Engineer: The target is the CRISPR-associated endoribonuclease Cas2 from Bacillota: MKHFIITYDIKDDKRRSAIYKTLRNYAIPVQLSVFEACLKEENYIMLRYKLERLMRKNEDSIIFYRQCSRCEEDIIRLGASPEPFSDGIYIV

The starting binder is an antibody Fv: VH: QVQLQQSGPRLVRPSQTLSLTCAISGDSISSADQARSWIRQSPSRGLEWLGKTFPAHEGRNDYAVSVKSRITVNPDTSRNQFTLQLNSVTPEDTALYYCARSKILSGDFEIWGQGTLVTVSS VL: QSALTQPASVSGSPGQSITISCTGTSSDSLDFHDVSWYQQHPDKAPKVLLYENNGRYSGVSSRFSGSKSGNTASLTISGLQAEDQADYHCSSFMYPEYHVFGGGTKLTVL

Co-folded model of the target and the binder:
């Protein structure tokens, strides 16, 4: 399993909506343009495949920040942020 | 050495189903970063990608629009092979058919089978 | 209607350099898509030469190089040799068609 923080900056409203809907199938939204994911390798590759086909690479930005398993315990969440993966339930 | 070995009939009558098999040696069909594709080549249309299967992704398939209503590509992980089925063929489906290994993300066709010339005629 | 346009043929003499072009359509630009190049000798399957516009696959001679500028990709073969006589195909992984090929270019070594 690979843990990621996924951030995006999409210039077009239609593309942004499609990218958001795609991310909802693989990850948990934690802020407006930020998702957290816990993915098996095959699902990481398929998520990238789908996103890369939707984005315009010269206008849009999507960043996958890989997190080590030890580092996940040190995440500090302030305010109304949801608690992804707190029960050991994996999205994919 | 990775090799893709094709088999199947070389003559098919119009309205029947074209079926080809691609056997894989030296490689596993179920690699997470690979797809398995069929491409055909004819003098009138050149190289034409037909479709691919994603064996590590629960039987997901992507098909070219031109054949989408007639094509099926199936992995057979137990035999380390994959198949092409093209229904309702016409003489315009006469072509040299190739199987290929491709990378999912880049789409490159890294390794090709030897090719099978299929003639569709009565 | 091919999404990628190549010249039907090119020719050159041994030792020369030649360039084969591959152009997308006005509606589907190569600006956003990488190009791969394939060599095909008579009665043989295509063989991948280049990926991601200019990357060479293992075992491919450094005489083969690629570039892409805007909507046009180019394959350049330097130090032309008799065994380079073959068909050359460009390909791109585009959203509407998934995978598209150029019409192919026949290279004749004089």
């Amino acid at each position: 399993m690979k843990h990621f923080i996924i951030t995006y900056d999409i210039k077009d409203d239609k593309r942004r909506s499609a990218i958001y809907k795609t991310l909802r199938n693989y990850a948990i939204p934690v802020q407006l343009s930020v998702f957290e994911a816990c993915l098996k390798e095959e699902n990481y590759i398929m998520l990238r495949y789908k996103l890369e086909r939707l984005m315009r690479k010269n206008e849009d930005s999507i960043i996958f920040y890989r997190q080590c398993s030890r580092c996940e315990e040190d995440i500090i969440r302030l305010g109304a942020s949801p608690e992804p993966f707190s029960d050991g339930i994996y999205i994919v | 050495q990775v090799q893709l070995q094709q088999s199947g009939p070389r003559l098919v009558r119009p309205s029947q189903t074209l079926s080809l098999t691609c056997a894989i040696s030296g490689d596993s069909i179920s690699s997470a970063d690979q797809a398995r594709s069929w491409i055909r080549q004819s003098p009138s249309r050149g190289l034409e990608w037909l479709g691919k299967t994603f064996p590590a992704h629960e039987g997901r398939n992507d098909y070219a629009v031109s054949v989408k209503s007639r094509i099926t590509v199936n992995p057979d992980t137990s035999r380390n092979q994959f198949t092409l089925q093209l229904n309702s063929v016409t003489p315009e489906d006469t072509a040299l058919y190739y199987c290929a290994r491709s990378k999912i993300l880049s789409g490159d066709f890294e390794i090709w089978g030897q090719g099978t010339l299929v003639t569709v005629s009565s | 209607q091919s999404a990628l346009t190549q010249p039907a043929s090119v020719s050159g003499s041994p030792g020369q350099s030649i360039t084969i072009s591959c152009t997308g359509t006005s509606s589907d630009s190569l600006d956003f898509h990488d190009v791969s190049w394939y060599q095909q000798h008579p009665d043989k399957a295509p063989k991948v030469l280049l990926y991601e516009n200019n990357g060479r696959y293992s075992g491919v001679s450094s005489r083969f190089s690629g570039s892409k500028s805007g909507n046009t990709a180019s394959l350049t073969i330097s130090g032309l040799q008799a065994e380079d006589q073959a068909d050359y195909h460009c390909s791109s992984f585009m959203y509407p068609e998934y995978h598209v090929f150029g019409g192919g270019t026949k290279l004749t070594v004089l």

Where do they meet?

Analyst: Mainly along the target helix bearing Glu42, Ile45, Met46, Tyr49 and Arg53, and at the loop after it. Binder residues carry H: or L: for the heavy or light chain, target residues have no prefix, and numbering is sequential along each chain. All structures and binding outcomes here are computed predictions, not measurements.

Engineer: What does H:leucine 105 to serine do?

Analyst: This CDR-H3 leucine rests against Ile45, Arg48 and Tyr49. The mutant is predicted to bind more weakly. It has no reliable pose, but serine probably cannot cover that largely nonpolar patch.

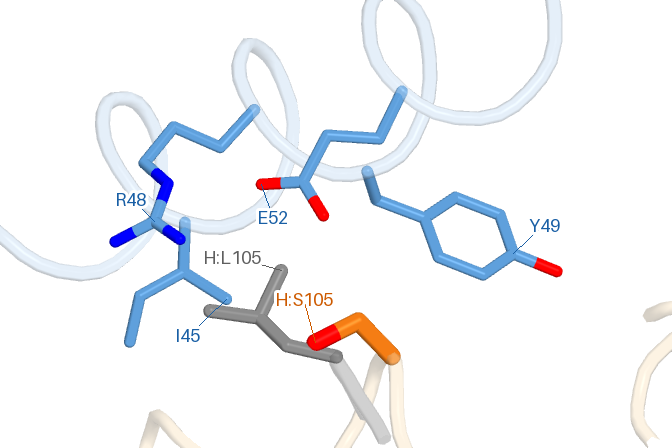
H:leucine 105 to serine, overlaid on the parent's pose by Ile45, Arg48, Tyr49 and Glu52, with the old side chain gray, the new orange and target residues blue. Throughout, dashed lines are the polar contacts of just the one model drawn; the discussion ignores those that don't recur across predictions.

Engineer: And H:serine 30 to threonine?

Analyst: H:Ser30, in CDR-H1, makes no lasting target contact. The change is predicted to be neutral and is not kept. Threonine makes none either, which likely explains it.

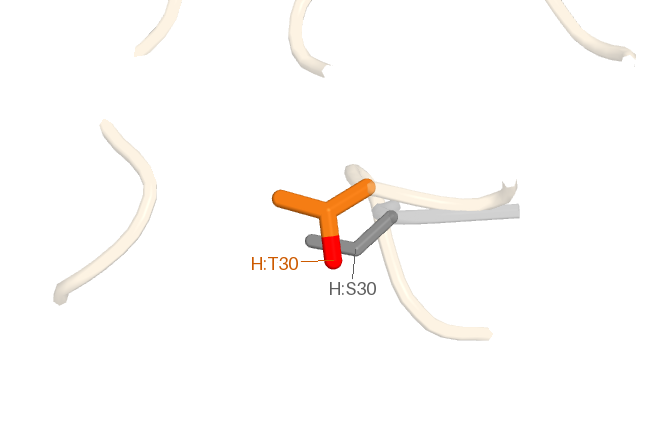
H:serine 30 to threonine, with no target residue near enough to draw.

Engineer: What about H:leucine 105 to aspartate?

Analyst: Replacing the leucine over Ile45, Arg48 and Tyr49 this way is predicted to impair binding. The pose is uncertain. Presumably, any attraction to Arg48 cannot repay the lost hydrophobic packing.

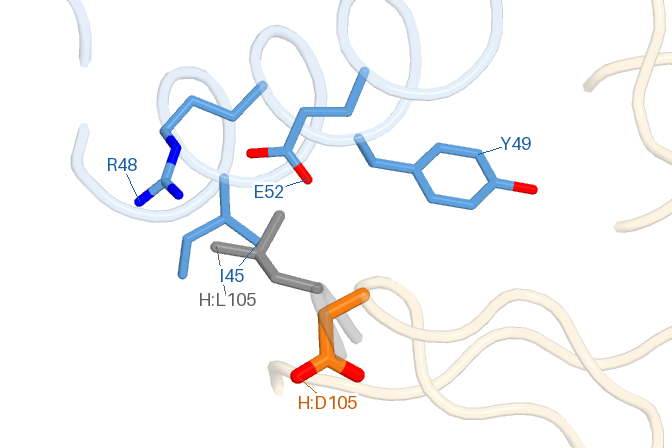
H:leucine 105 to aspartate, near Ile45, Arg48, Tyr49 and Glu52.

Engineer: H:arginine 60 to glutamate?

Analyst: This CDR-H2 arginine touches Met46 and lies close to Lys50, another positive charge. The modelled interaction gets much stronger, and this mutant becomes the parent, the base for further changes. Glutamate keeps the Met46 contact and forms a salt bridge with Lys50, while H:Lys52 and H:Asp62 settle against Tyr49. Relief of charge repulsion is a likely cause.

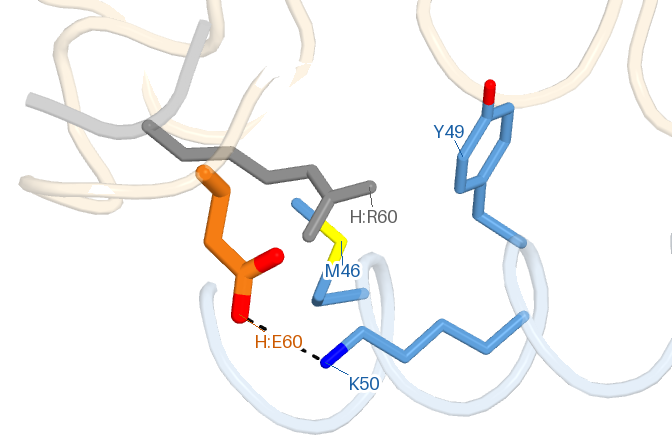
H:arginine 60 to glutamate, beside Met46, Tyr49 and Lys50.

Engineer: How about L:phenylalanine 93 to leucine with L:tyrosine 98 to leucine?

Analyst: Both are in CDR-L3, where L:Phe93 lies against Tyr49 and Arg53, and L:Tyr98 has no steady contact. The pair is predicted to improve binding and is carried forward. L:Leu93 only grazes Tyr49, but L:Leu98 meets Arg53 and L:Tyr95 reaches Glu52. The loop may fit the helix better, though neither change can be credited alone.

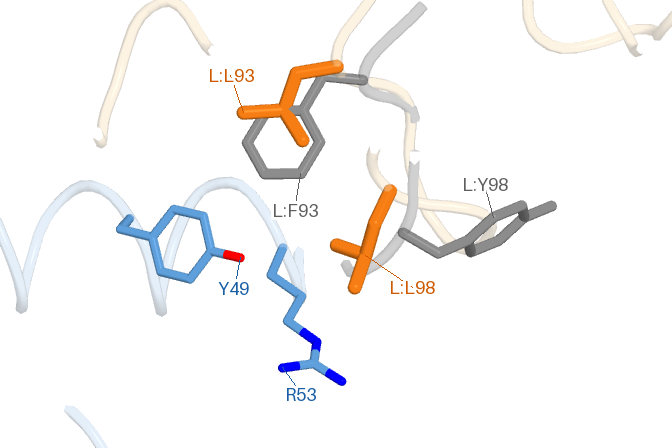
L:phenylalanine 93 to leucine and L:tyrosine 98 to leucine, with Tyr49 and Arg53.

Engineer: H:alanine 32 to asparagine, together with L:phenylalanine 32 to aspartate?

Analyst: H:Ala32 in CDR-H1 touches Glu42, and L:Phe32 in CDR-L1 leans on Lys57 and Asn58. The combination is predicted to be deleterious. Asparagine still touches Glu42, while aspartate meets Arg56 and hydrogen-bonds to the Asn58 backbone. Losing a salt bridge between H:Asp62 and Arg53, and the contact of L:Tyr95 with Glu52, may outweigh the gains.

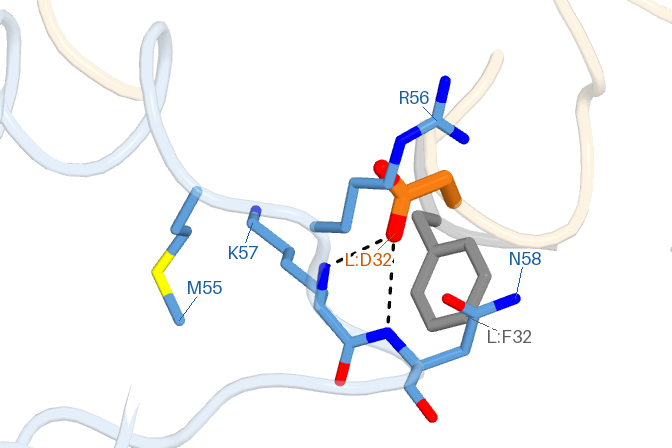
L:phenylalanine 32 to aspartate, with the parent overlaid on the new pose, near Met55, Arg56, Lys57 and Asn58.

Engineer: And H:alanine 32 to valine with L:leucine 93 to valine?

Analyst: The alanine sits against Glu42, and the leucine just brushes Tyr49. Here the modelled interaction gets weaker. H:Val32 still meets Glu42, L:Val93 has no stable contact, and H:His57 loses its hydrogen bond to the Glu42 backbone. Branching at H:32 might disturb that bond, but either change could be responsible.

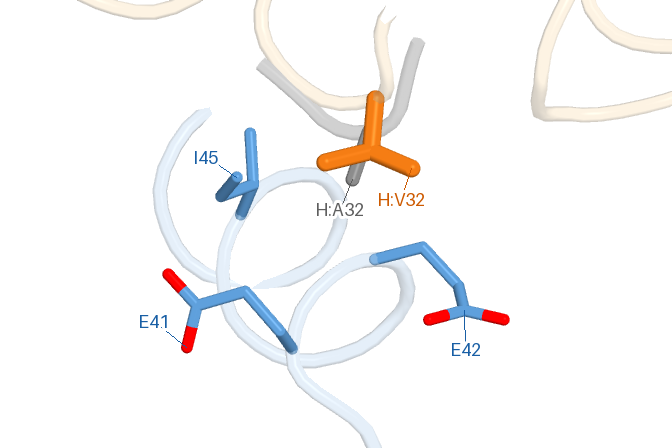
H:alanine 32 to valine, near Glu41, Glu42 and Ile45.

Engineer: What happens with H:alanine 56 to leucine?

Analyst: This CDR-H2 alanine has no consistent contact. The mutant is predicted to bind more tightly and becomes the parent. Leucine reaches Glu42, while H:Ala32 picks up Glu41 and H:His57 picks up Asn43. The longer side chain probably extends the packing at this end of the helix.

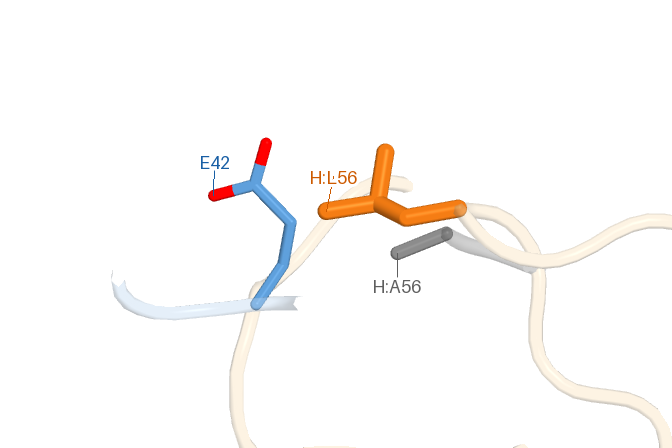
H:alanine 56 to leucine, beside Glu42.

Engineer: L:phenylalanine 32 to glutamate?

Analyst: The ring lies along Lys57 and Asn58. Predicted binding stays about the same, so the parent stands. Glutamate keeps both contacts, adds a salt bridge to Arg56 and hydrogen-bonds to Asn58. Those bonds may only just repay the cost of taking charged groups out of water.

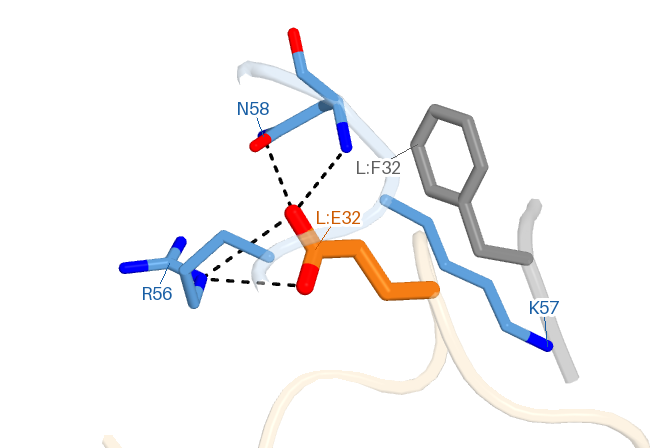
L:phenylalanine 32 to glutamate, with Arg56, Lys57 and Asn58.

Engineer: How does H:histidine 57 to tyrosine fare with H:glutamate 60 to leucine?

Analyst: The histidine bonds to the Glu42 backbone and touches Glu42, Asn43 and Met46, while the glutamate pairs with Lys50. Together the changes are predicted to impair binding. Tyrosine keeps the backbone bond but loses Asn43, and leucine rests on Met46 without the salt bridge. H:Ala32 also leaves Glu41 and H:Leu56 leaves Glu42, so the larger ring may displace its neighbours.

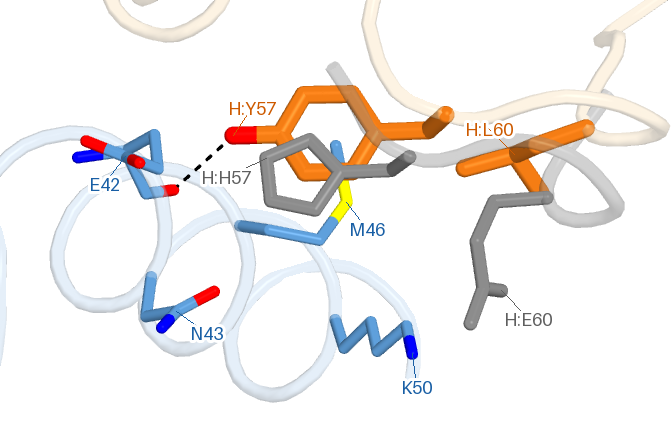
H:histidine 57 to tyrosine and H:glutamate 60 to leucine, near Glu42, Asn43, Met46 and Lys50.

Engineer: And H:glutamate 60 to leucine alone?

Analyst: That removes the partner of Lys50. It is predicted to be neutral, and the parent keeps glutamate. Leucine lies against Met46, apparently serving about as well as the salt bridge. This suggests that the earlier gain came largely from removing arginine, and that tyrosine is the liability in the double mutant.

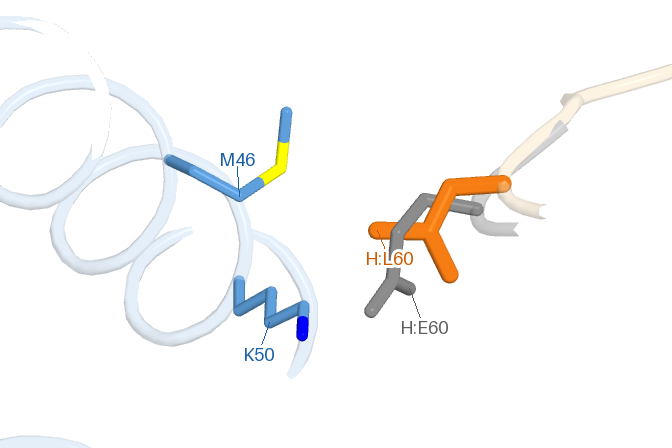
H:glutamate 60 to leucine, beside Met46 and Lys50.

Engineer: H:lysine 52 to leucine, plus H:phenylalanine 54 to isoleucine?

Analyst: In CDR-H2, the lysine lies against Tyr49 and hydrogen-bonds to it, and the phenylalanine covers Met46 and Tyr49. This mutant is predicted to bind far more weakly. Isoleucine retains both contacts, but leucine hardly reaches Tyr49, and L:Leu98 loses Arg53. A looser hold on Tyr49 is a plausible cause, though the missing bond and the missing ring cannot be weighed separately.

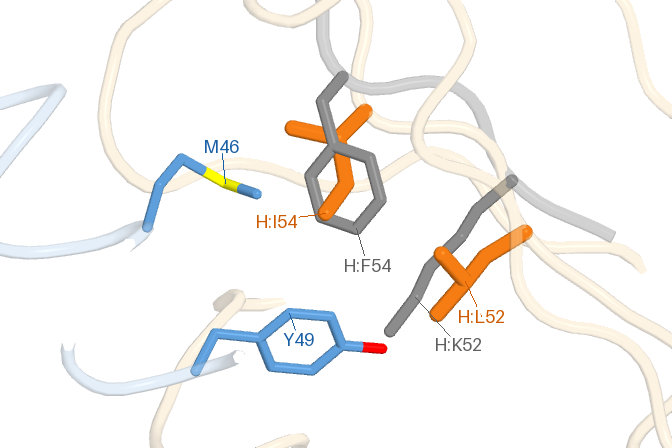
H:lysine 52 to leucine and H:phenylalanine 54 to isoleucine, with Met46 and Tyr49.

Engineer: What about H:alanine 32 to serine with L:tyrosine 57 to proline?

Analyst: The alanine touches Glu41 and Glu42, while the tyrosine, in CDR-L2, has no persistent contact. The modelled interaction is essentially unchanged, and neither change is kept. Serine is probably small enough to stand in for alanine, as it touches both glutamates, and proline stays out of the interface.

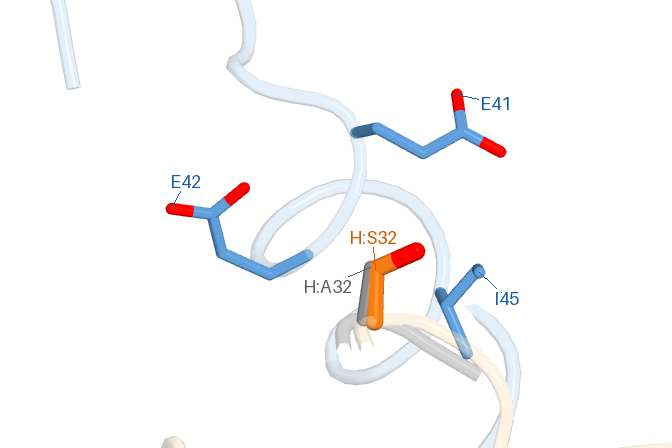
H:alanine 32 to serine, near Glu41, Glu42 and Ile45.

Engineer: H:leucine 105 to tryptophan?

Analyst: The leucine still covers Ile45, Arg48 and Tyr49. The change is predicted to be strongly deleterious. No dependable pose emerges, but tryptophan may be too bulky. Taken with serine and aspartate, this suggests that the patch selects for both size and hydrophobicity.

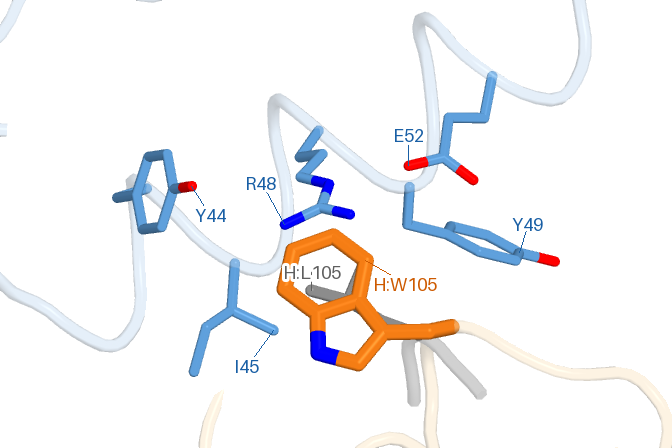
H:leucine 105 to tryptophan, among Tyr44, Ile45, Arg48, Tyr49 and Glu52.

Engineer: And L:methionine 94 to serine with L:proline 96 to aspartate?

Analyst: Neither CDR-L3 residue holds a steady contact in the parent. The pair is predicted to be beneficial and is kept. L:Ser94 makes a backbone hydrogen bond to Arg53, and L:Asp96 forms a salt bridge with Arg56. L:Tyr95 gives up Glu52 to meet Arg56 and bond to the Lys57 backbone, while H:Asp62 loses its salt bridge to Arg53. Closer engagement of the target's basic loop likely explains the gain, with each change's share unknown.

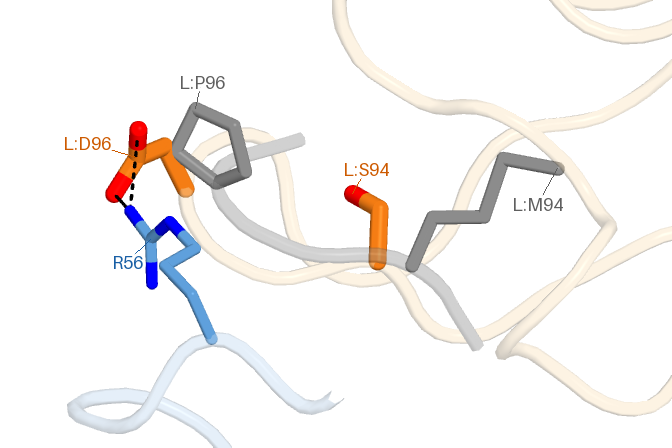
L:methionine 94 to serine and L:proline 96 to aspartate, beside Arg56.

Engineer: Which design comes out best overall?

Analyst: That mutant, which combines H:Leu56, H:Glu60, L:Leu93, L:Ser94, L:Asp96 and L:Leu98. It is predicted to bind far more tightly than the start, with a confidently modelled interface: VH: QVQLQQSGPRLVRPSQTLSLTCAISGDSISSADQARSWIRQSPSRGLEWLGKTFPLHEGENDYAVSVKSRITVNPDTSRNQFTLQLNSVTPEDTALYYCARSKILSGDFEIWGQGTLVTVSS VL: QSALTQPASVSGSPGQSITISCTGTSSDSLDFHDVSWYQQHPDKAPKVLLYENNGRYSGVSSRFSGSKSGNTASLTISGLQAEDQADYHCSSLSYDELHVFGGGTKLTVL

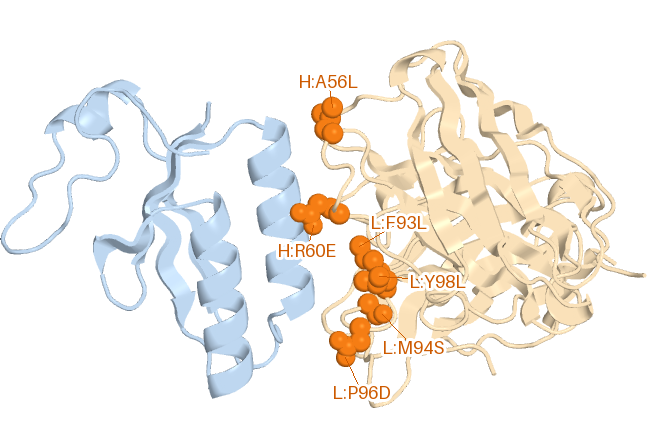
The whole final complex, with the target pale blue, the binder pale orange and side chains that differ from the start as orange spheres.

Engineer: So what does this target want from a binder?

Analyst: The predictions favor a snug hold around Ile45, Met46 and Tyr49: a medium-sized aliphatic residue like H:Leu105, packing from H:Ile104 and H:Phe54, and hydrogen bonds to Tyr49 from H:Lys52 and the framework's H:Asp62. Near Glu42, they favor H:Leu56, H:His57 and a small residue at H:32. Facing Lys50, either glutamate or leucine suits H:60. Along Arg53 and Arg56, they favor L:Leu93 with L:Leu98, and L:Ser94 with the acidic L:Asp96, each supported only as a pair.

They argue against a positive charge at H:60, a small polar, acidic or very bulky residue at H:105, and making H:Lys52 and H:Phe54 aliphatic together. Extra polar bonds at L:32 do not by themselves improve predicted binding.